How does a small protein get a grip on a surface that is mostly polar? The site considered here, on a bacterial helix-turn-helix transcriptional regulator, mixes amides, carboxylates and hydroxyls with a few hydrocarbon side chains, spread over helices and loops. Water already solvates polar groups well, so a binder has to pay for whatever water it displaces with a good fit in both shape and chemistry.

Target sequence: MPSPDPVLSKFGIHVRNLRETQDLTQEQLAERAKLDITYISGIERGLRNPSLLSLLRLAKALGVSLKQLTEGVEL

Starting design, a 92-residue minibinder: SPSPEELIRQAERRVRAYANGAMVAKHEEVMRKLIPSFRSFIREMVEAGLLEDFLRAIEEQKRRFKDPFVQKQLNELEKFAYKVEREYRASQ

The two are predicted to dock like this:
């Protein structure tokens, strides 16, 4: 079984930490970001490579800039 | 209204996520933006007489993470908790 990409795994952990620090459920984040809850779950687990639009929606929903959302996650 | 035990468990979860985020991303501006999200929760814990339990959750994370950046961010959250307590007392 292939392992998730390390970059996607690190990003997913960052998204989860931002969400949990703010006491948001995955459902609440999905609602704010206008994304499916299964898509959010897949992102947090490092199983999805989010689109640019999804990144912009996530940043807005989490109250950070796109730069802040992706900083520290480098190839 | 949540029981004292529920509030303590919530403090442990949120402070742990804060510390984990500090360790993973090490992004000071992001961490600074997260601190205000604790305001209403810290006030609720202060009103319940549970400030010491919130501080204990912070101390637990200081024991987990010796990284200087994480220590600094936990100190910032601790300072904010005392600020919220002072604001609460001034409003009484």

All the structures and outcomes below are computed predictions, and none is an experimental measurement. Each mutant is made from the working design, meaning the best variant so far, and is compared with it. Replacements are always in the binder.

## Mutant 1: H27N

Binder His27 lies in the loop between the first two helices. The starting design cannot be placed reliably on the target, so this histidine has no assignable partners. Replacing it with asparagine is predicted to be neutral. The placement stays uncertain with the smaller polar side chain, and the working design is unchanged.

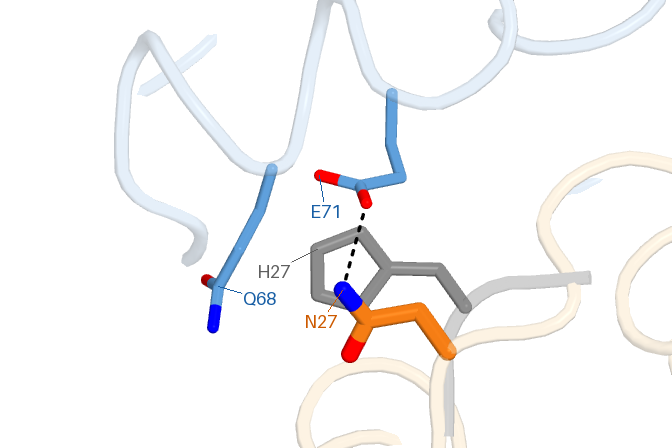
H27N with target Gln68 and Glu71; in close-ups, the old side chain is gray, the new one orange and the target's residues blue. In every panel, a dashed line is a polar contact in that particular model; some don't hold up in repeat predictions, and the text doesn't count them.

## Mutant 2: F38T

In helix 2, binder Phe38, whose contacts are likewise undefined, gives up its aromatic ring for a small, branched threonine. The mutant ranks worse. There is no trustworthy complex to explain why, although threonine offers less nonpolar surface and generally suits helices less well.

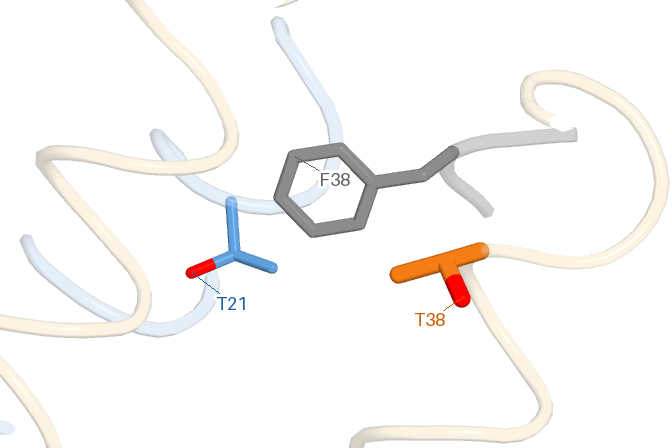
F38T, shown with target Thr21.

## Mutant 3: A17G

This replacement removes the methyl group of binder Ala17 in helix 1, again with no dependable contacts to go on. The calculation disfavors it, and the binding mode remains unresolved. Glycine's flexibility may destabilize the helix, or the methyl itself may be useful. Alanine stays.

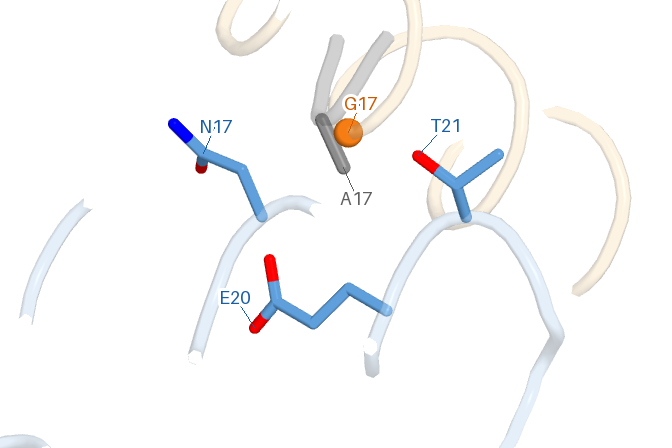
A17G beside target Asn17, Glu20 and Thr21.

## Mutant 4: G21V

One turn along helix 1, binder Gly21 has no side chain and no established partner. With valine in its place, predicted binding is far stronger, and G21V enters the working design.

The binder now takes up a well-defined position, with Val21 resting against target Asn17 and Leu18. Valine probably fills a space that glycine leaves empty, giving the target's leucine a nonpolar neighbor. Removing a glycine may also steady the helix.

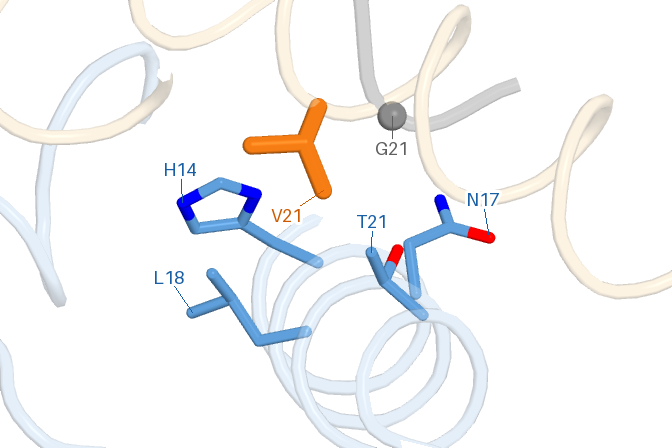
G21V among target His14, Asn17, Leu18 and Thr21.

## Mutant 5: A17N

Binder Ala17 now nestles against target Asn17, Glu20 and Thr21, and its backbone hydrogen-bonds to that threonine. Changing it to asparagine ranks far worse, and the complex is no longer predicted with confidence. An amide is probably too large and polar for such close quarters. Since glycine also fares poorly, a methyl seems to be about the size this spot accepts.

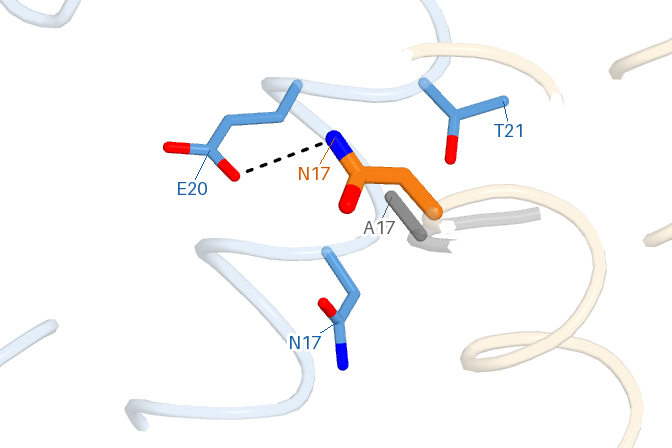
A17N with target Asn17, Glu20 and Thr21.

## Mutant 6: R14K and H27K

Two binder residues become lysine. Arg14, in helix 1, hydrogen-bonds to the backbone of target Thr21 and lies against target Asp23, while the loop's His27 touches target Glu71.

Together the replacements are predicted to be strongly deleterious, and they leave no reliable binding geometry. Lysine keeps arginine's charge but lacks its flat array of hydrogen-bond donors, which may matter at position 14. Either change could be responsible, however, and neither is kept.

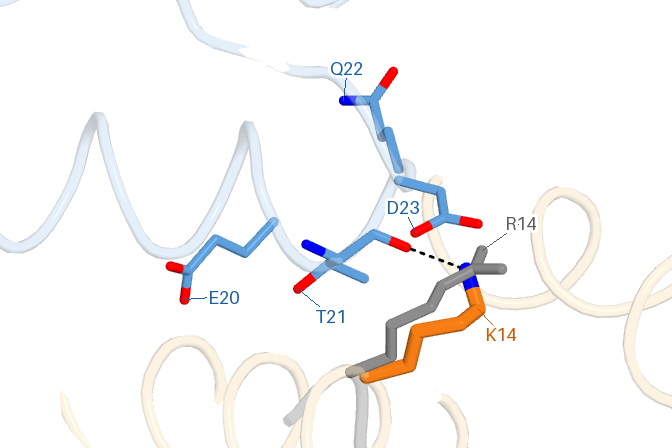
R14K alongside target Glu20, Thr21, Gln22 and Asp23.

## Mutant 7: V21F

Binder Val21, in contact with target Asn17 and Leu18, is enlarged to phenylalanine. This mutant underperforms by a wide margin in silico. The binder loses its defined placement, which suggests that a space able to hold valine cannot take a rigid aromatic ring.

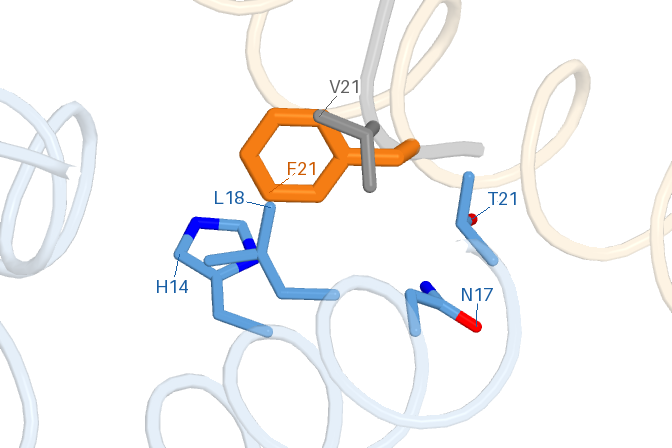
V21F with target His14, Asn17, Leu18 and Thr21.

## Mutant 8: A25Q

Near the end of helix 1, binder Ala25 only grazes target Glu71. A glutamine here ranks about the same, so alanine is retained.

The longer side chain does reach target His14 and Gln68, hydrogen-bonding to the histidine and to the glutamine's backbone. Those bonds may only just repay the cost of stripping water from a flexible side chain and holding it still.

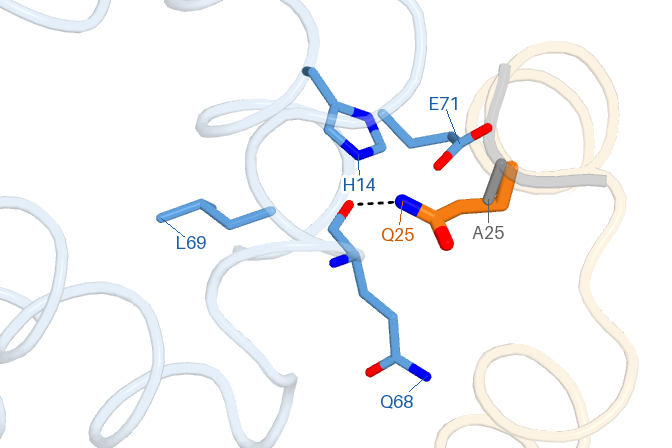
A25Q and target His14, Gln68, Leu69 and Glu71.

## Mutant 9: F38H

The ring of binder Phe38 leans on target Thr21, and histidine substitutes a smaller, more polar ring. Predicted binding is much weaker, with no dependable arrangement of the two chains. As with threonine at this position, the loss of nonpolar bulk is a plausible cause.

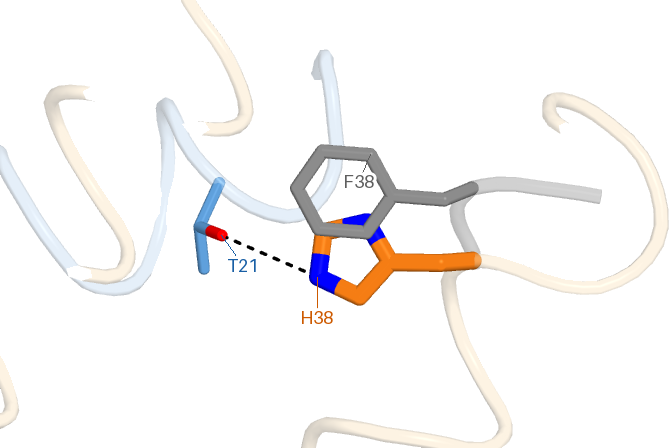
F38H next to target Thr21.

## Mutant 10: N20Q

Binder Asn20, in helix 1, sits against target Asn17 and hydrogen-bonds to it. Glutamine carries the same amide one methylene farther out. The replacement is disfavored by the calculation. Both the packing and the hydrogen bond survive, so the contacts do not explain the drop; the extra flexibility may simply bring nothing in return.

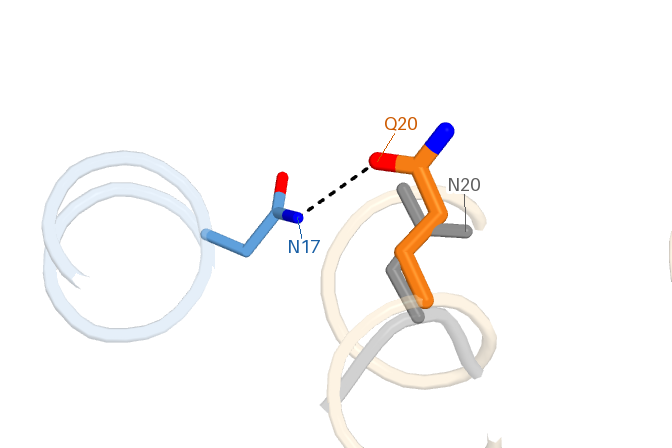
N20Q with target Asn17.

## Mutant 11: Q10R and V30L

In helix 1, binder Gln10 hydrogen-bonds to target Asp23, and in helix 2, binder Val30 touches target Gln68. They become arginine and leucine, respectively. The double mutant ranks far better, and both replacements are carried forward.

Arg10 forms a salt bridge with target Asp23, while Leu30 keeps the Gln68 contact and extends to target Leu18. Elsewhere, binder Val24 eases away from target His14, and binder Ser37 from target Gln22. Charge pairing and fuller nonpolar packing are both plausible gains, but their contributions cannot be separated.

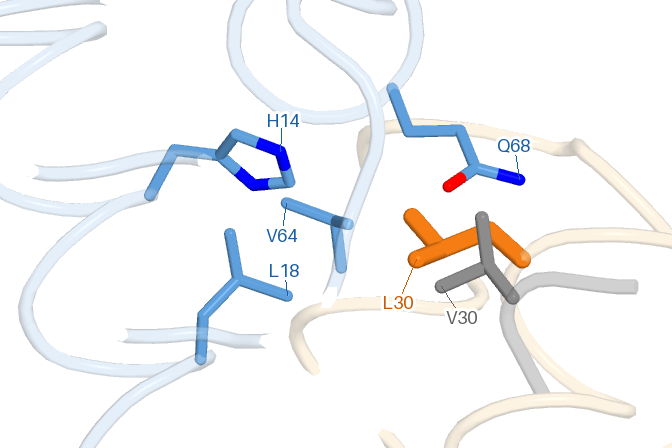
V30L among target His14, Leu18, Val64 and Gln68.

## Mutant 12: H27N

The loop replacement of mutant 1 returns, now in a design where binder His27 rests against target Glu71. This time it outperforms the working design in silico and is kept.

Asn27 makes a hydrogen bond to Glu71, an amide being a natural donor for a carboxylate. The likely lesson is that a well-placed polar group helps only once the rest of the interface holds it near its partner.

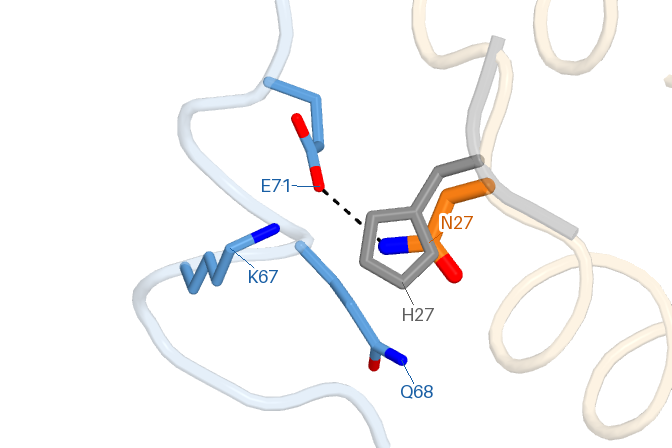
H27N with target Lys67, Gln68 and Glu71.

## Mutant 13: Y18F and V21M

Binder Tyr18, in helix 1, contacts target Thr21 and hydrogen-bonds to it through its own backbone. It loses its hydroxyl, while binder Val21, next to target Asn17 and Leu18, lengthens to methionine. The calculation strongly disfavors the pair.

Phe18 preserves the tyrosine's contacts, and Met21 adds target His14 to those of valine. Binder Asn27 gains packing with target Glu71, but packing is lost between binder Asn20 and target Asn17, and between binder Leu30 and target Val64. Methionine may wedge the surfaces out of their fit, consistent with V21F, although the missing hydroxyl could also contribute.

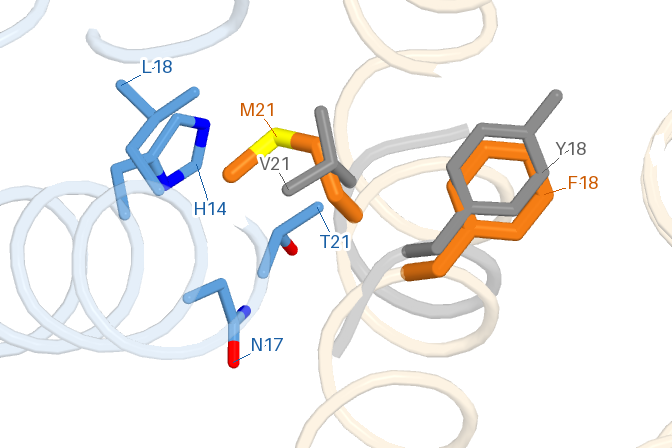
V21M and Y18F with target His14, Asn17, Leu18 and Thr21.

## Mutant 14: L34A

From helix 2, binder Leu34 covers target Thr21 and Gln22. Trimming it to alanine weakens predicted binding. The remaining methyl hardly reaches Thr21, binder Leu30 parts from target Val64, and binder Lys33 loses its hydrogen bond to target Gln68. Leucine's bulk appears to help seat this whole stretch of helix.

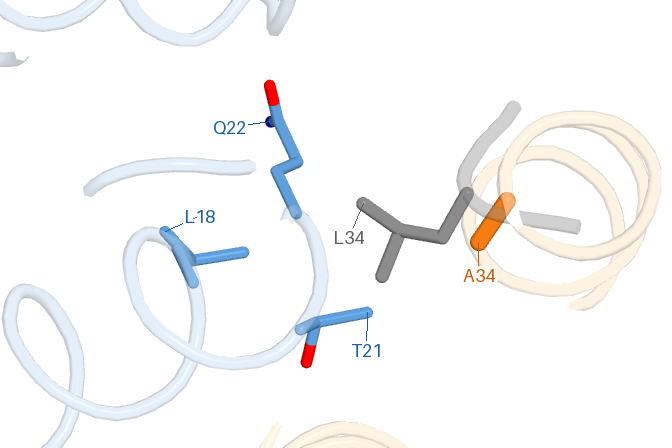
L34A near target Leu18, Thr21 and Gln22.

## Mutant 15: V24I

Binder Val24, in helix 1, makes only glancing contact with target His14, Glu71 and Gly72. Adding a carbon to give isoleucine leaves the ranking essentially unchanged, so valine stays. Ile24 settles more fully against His14, but this position is probably too peripheral for that to count for much.

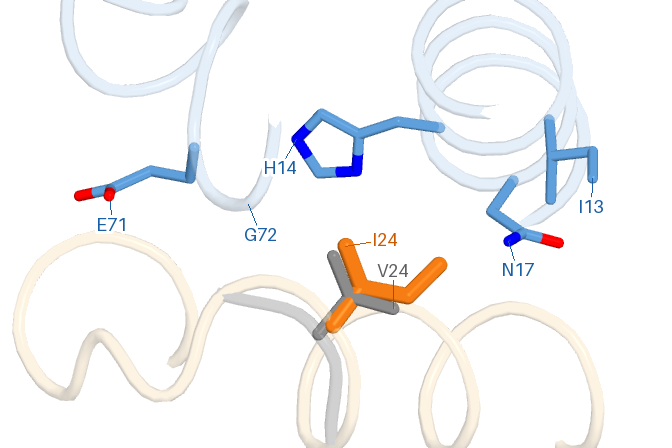
V24I with target Ile13, His14, Asn17, Glu71 and Gly72.

## Mutant 16: K33R and F38H

Both replacements fall in helix 2, where binder Lys33 lies along target Gln68 and hydrogen-bonds to it, and binder Phe38 meets target Thr21. The combination is predicted to be deleterious and is not adopted.

Arg33 still bonds to Gln68, and it also touches target Val64 and donates a hydrogen bond to the backbone of target Gly63. His38 stays against Thr21 and hydrogen-bonds to it, as does the backbone of binder Arg14. Binder Asn27 gains packing with target Glu71, while binder Tyr18 loses its packing with Thr21. Given mutant 9, histidine is the likelier cause, though K33R is never tested alone. Added hydrogen bonds may be a poor substitute for nonpolar cover around the threonine.

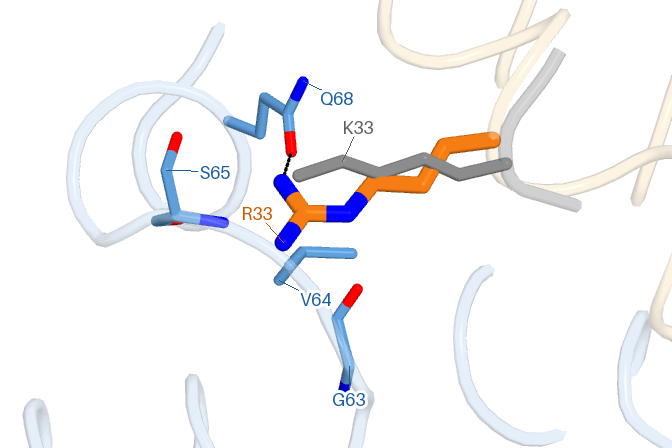
K33R beside target Gly63, Val64, Ser65 and Gln68.

## What this target wants from a binder

The best design overall is mutant 12, which carries Q10R, G21V, H27N and V30L. It ranks far better than the start, and its interface is predicted with confidence.

Final sequence: SPSPEELIRRAERRVRAYANVAMVAKNEELMRKLIPSFRSFIREMVEAGLLEDFLRAIEEQKRRFKDPFVQKQLNELEKFAYKVEREYRASQ

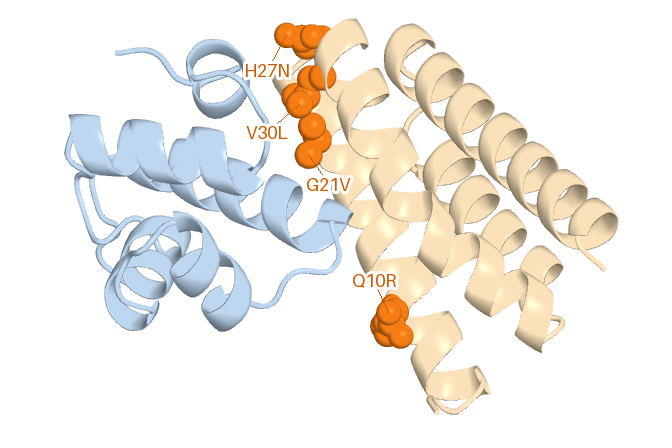
The whole final complex, with the target pale blue, the binder pale orange and the side chains that differ from the start as orange spheres.

The predictions favor two helices that lay closely fitted nonpolar side chains over target Leu18 and Thr21. On helix 1, size is critical: alanine at binder position 17 and valine at 21 each rank above glycine and above the larger residues tried. Helix 2 supplies bulk, with Leu30 reaching target Leu18, Val64 and Gln68, and with Leu34 and Phe38 joining helix 1's Tyr18 around target Thr21.

Around that center, the favored design matches the target's polar groups. Binder Arg10 and Arg14 form salt bridges with target Asp23, and binder Lys33 hydrogen-bonds to target Gln68, although none of these positions is varied alone. Short amides are preferred at binder positions 20 and 27, facing target Asn17 and Glu71, respectively.

The calculations argue against crowding binder positions 17 and 21, lengthening Asn20, shrinking Leu34 to alanine or making Phe38 polar. They are indifferent to the larger side chains tried at positions 24 and 25. On this largely polar site, they reward a snug nonpolar center more consistently than extra hydrogen bonds.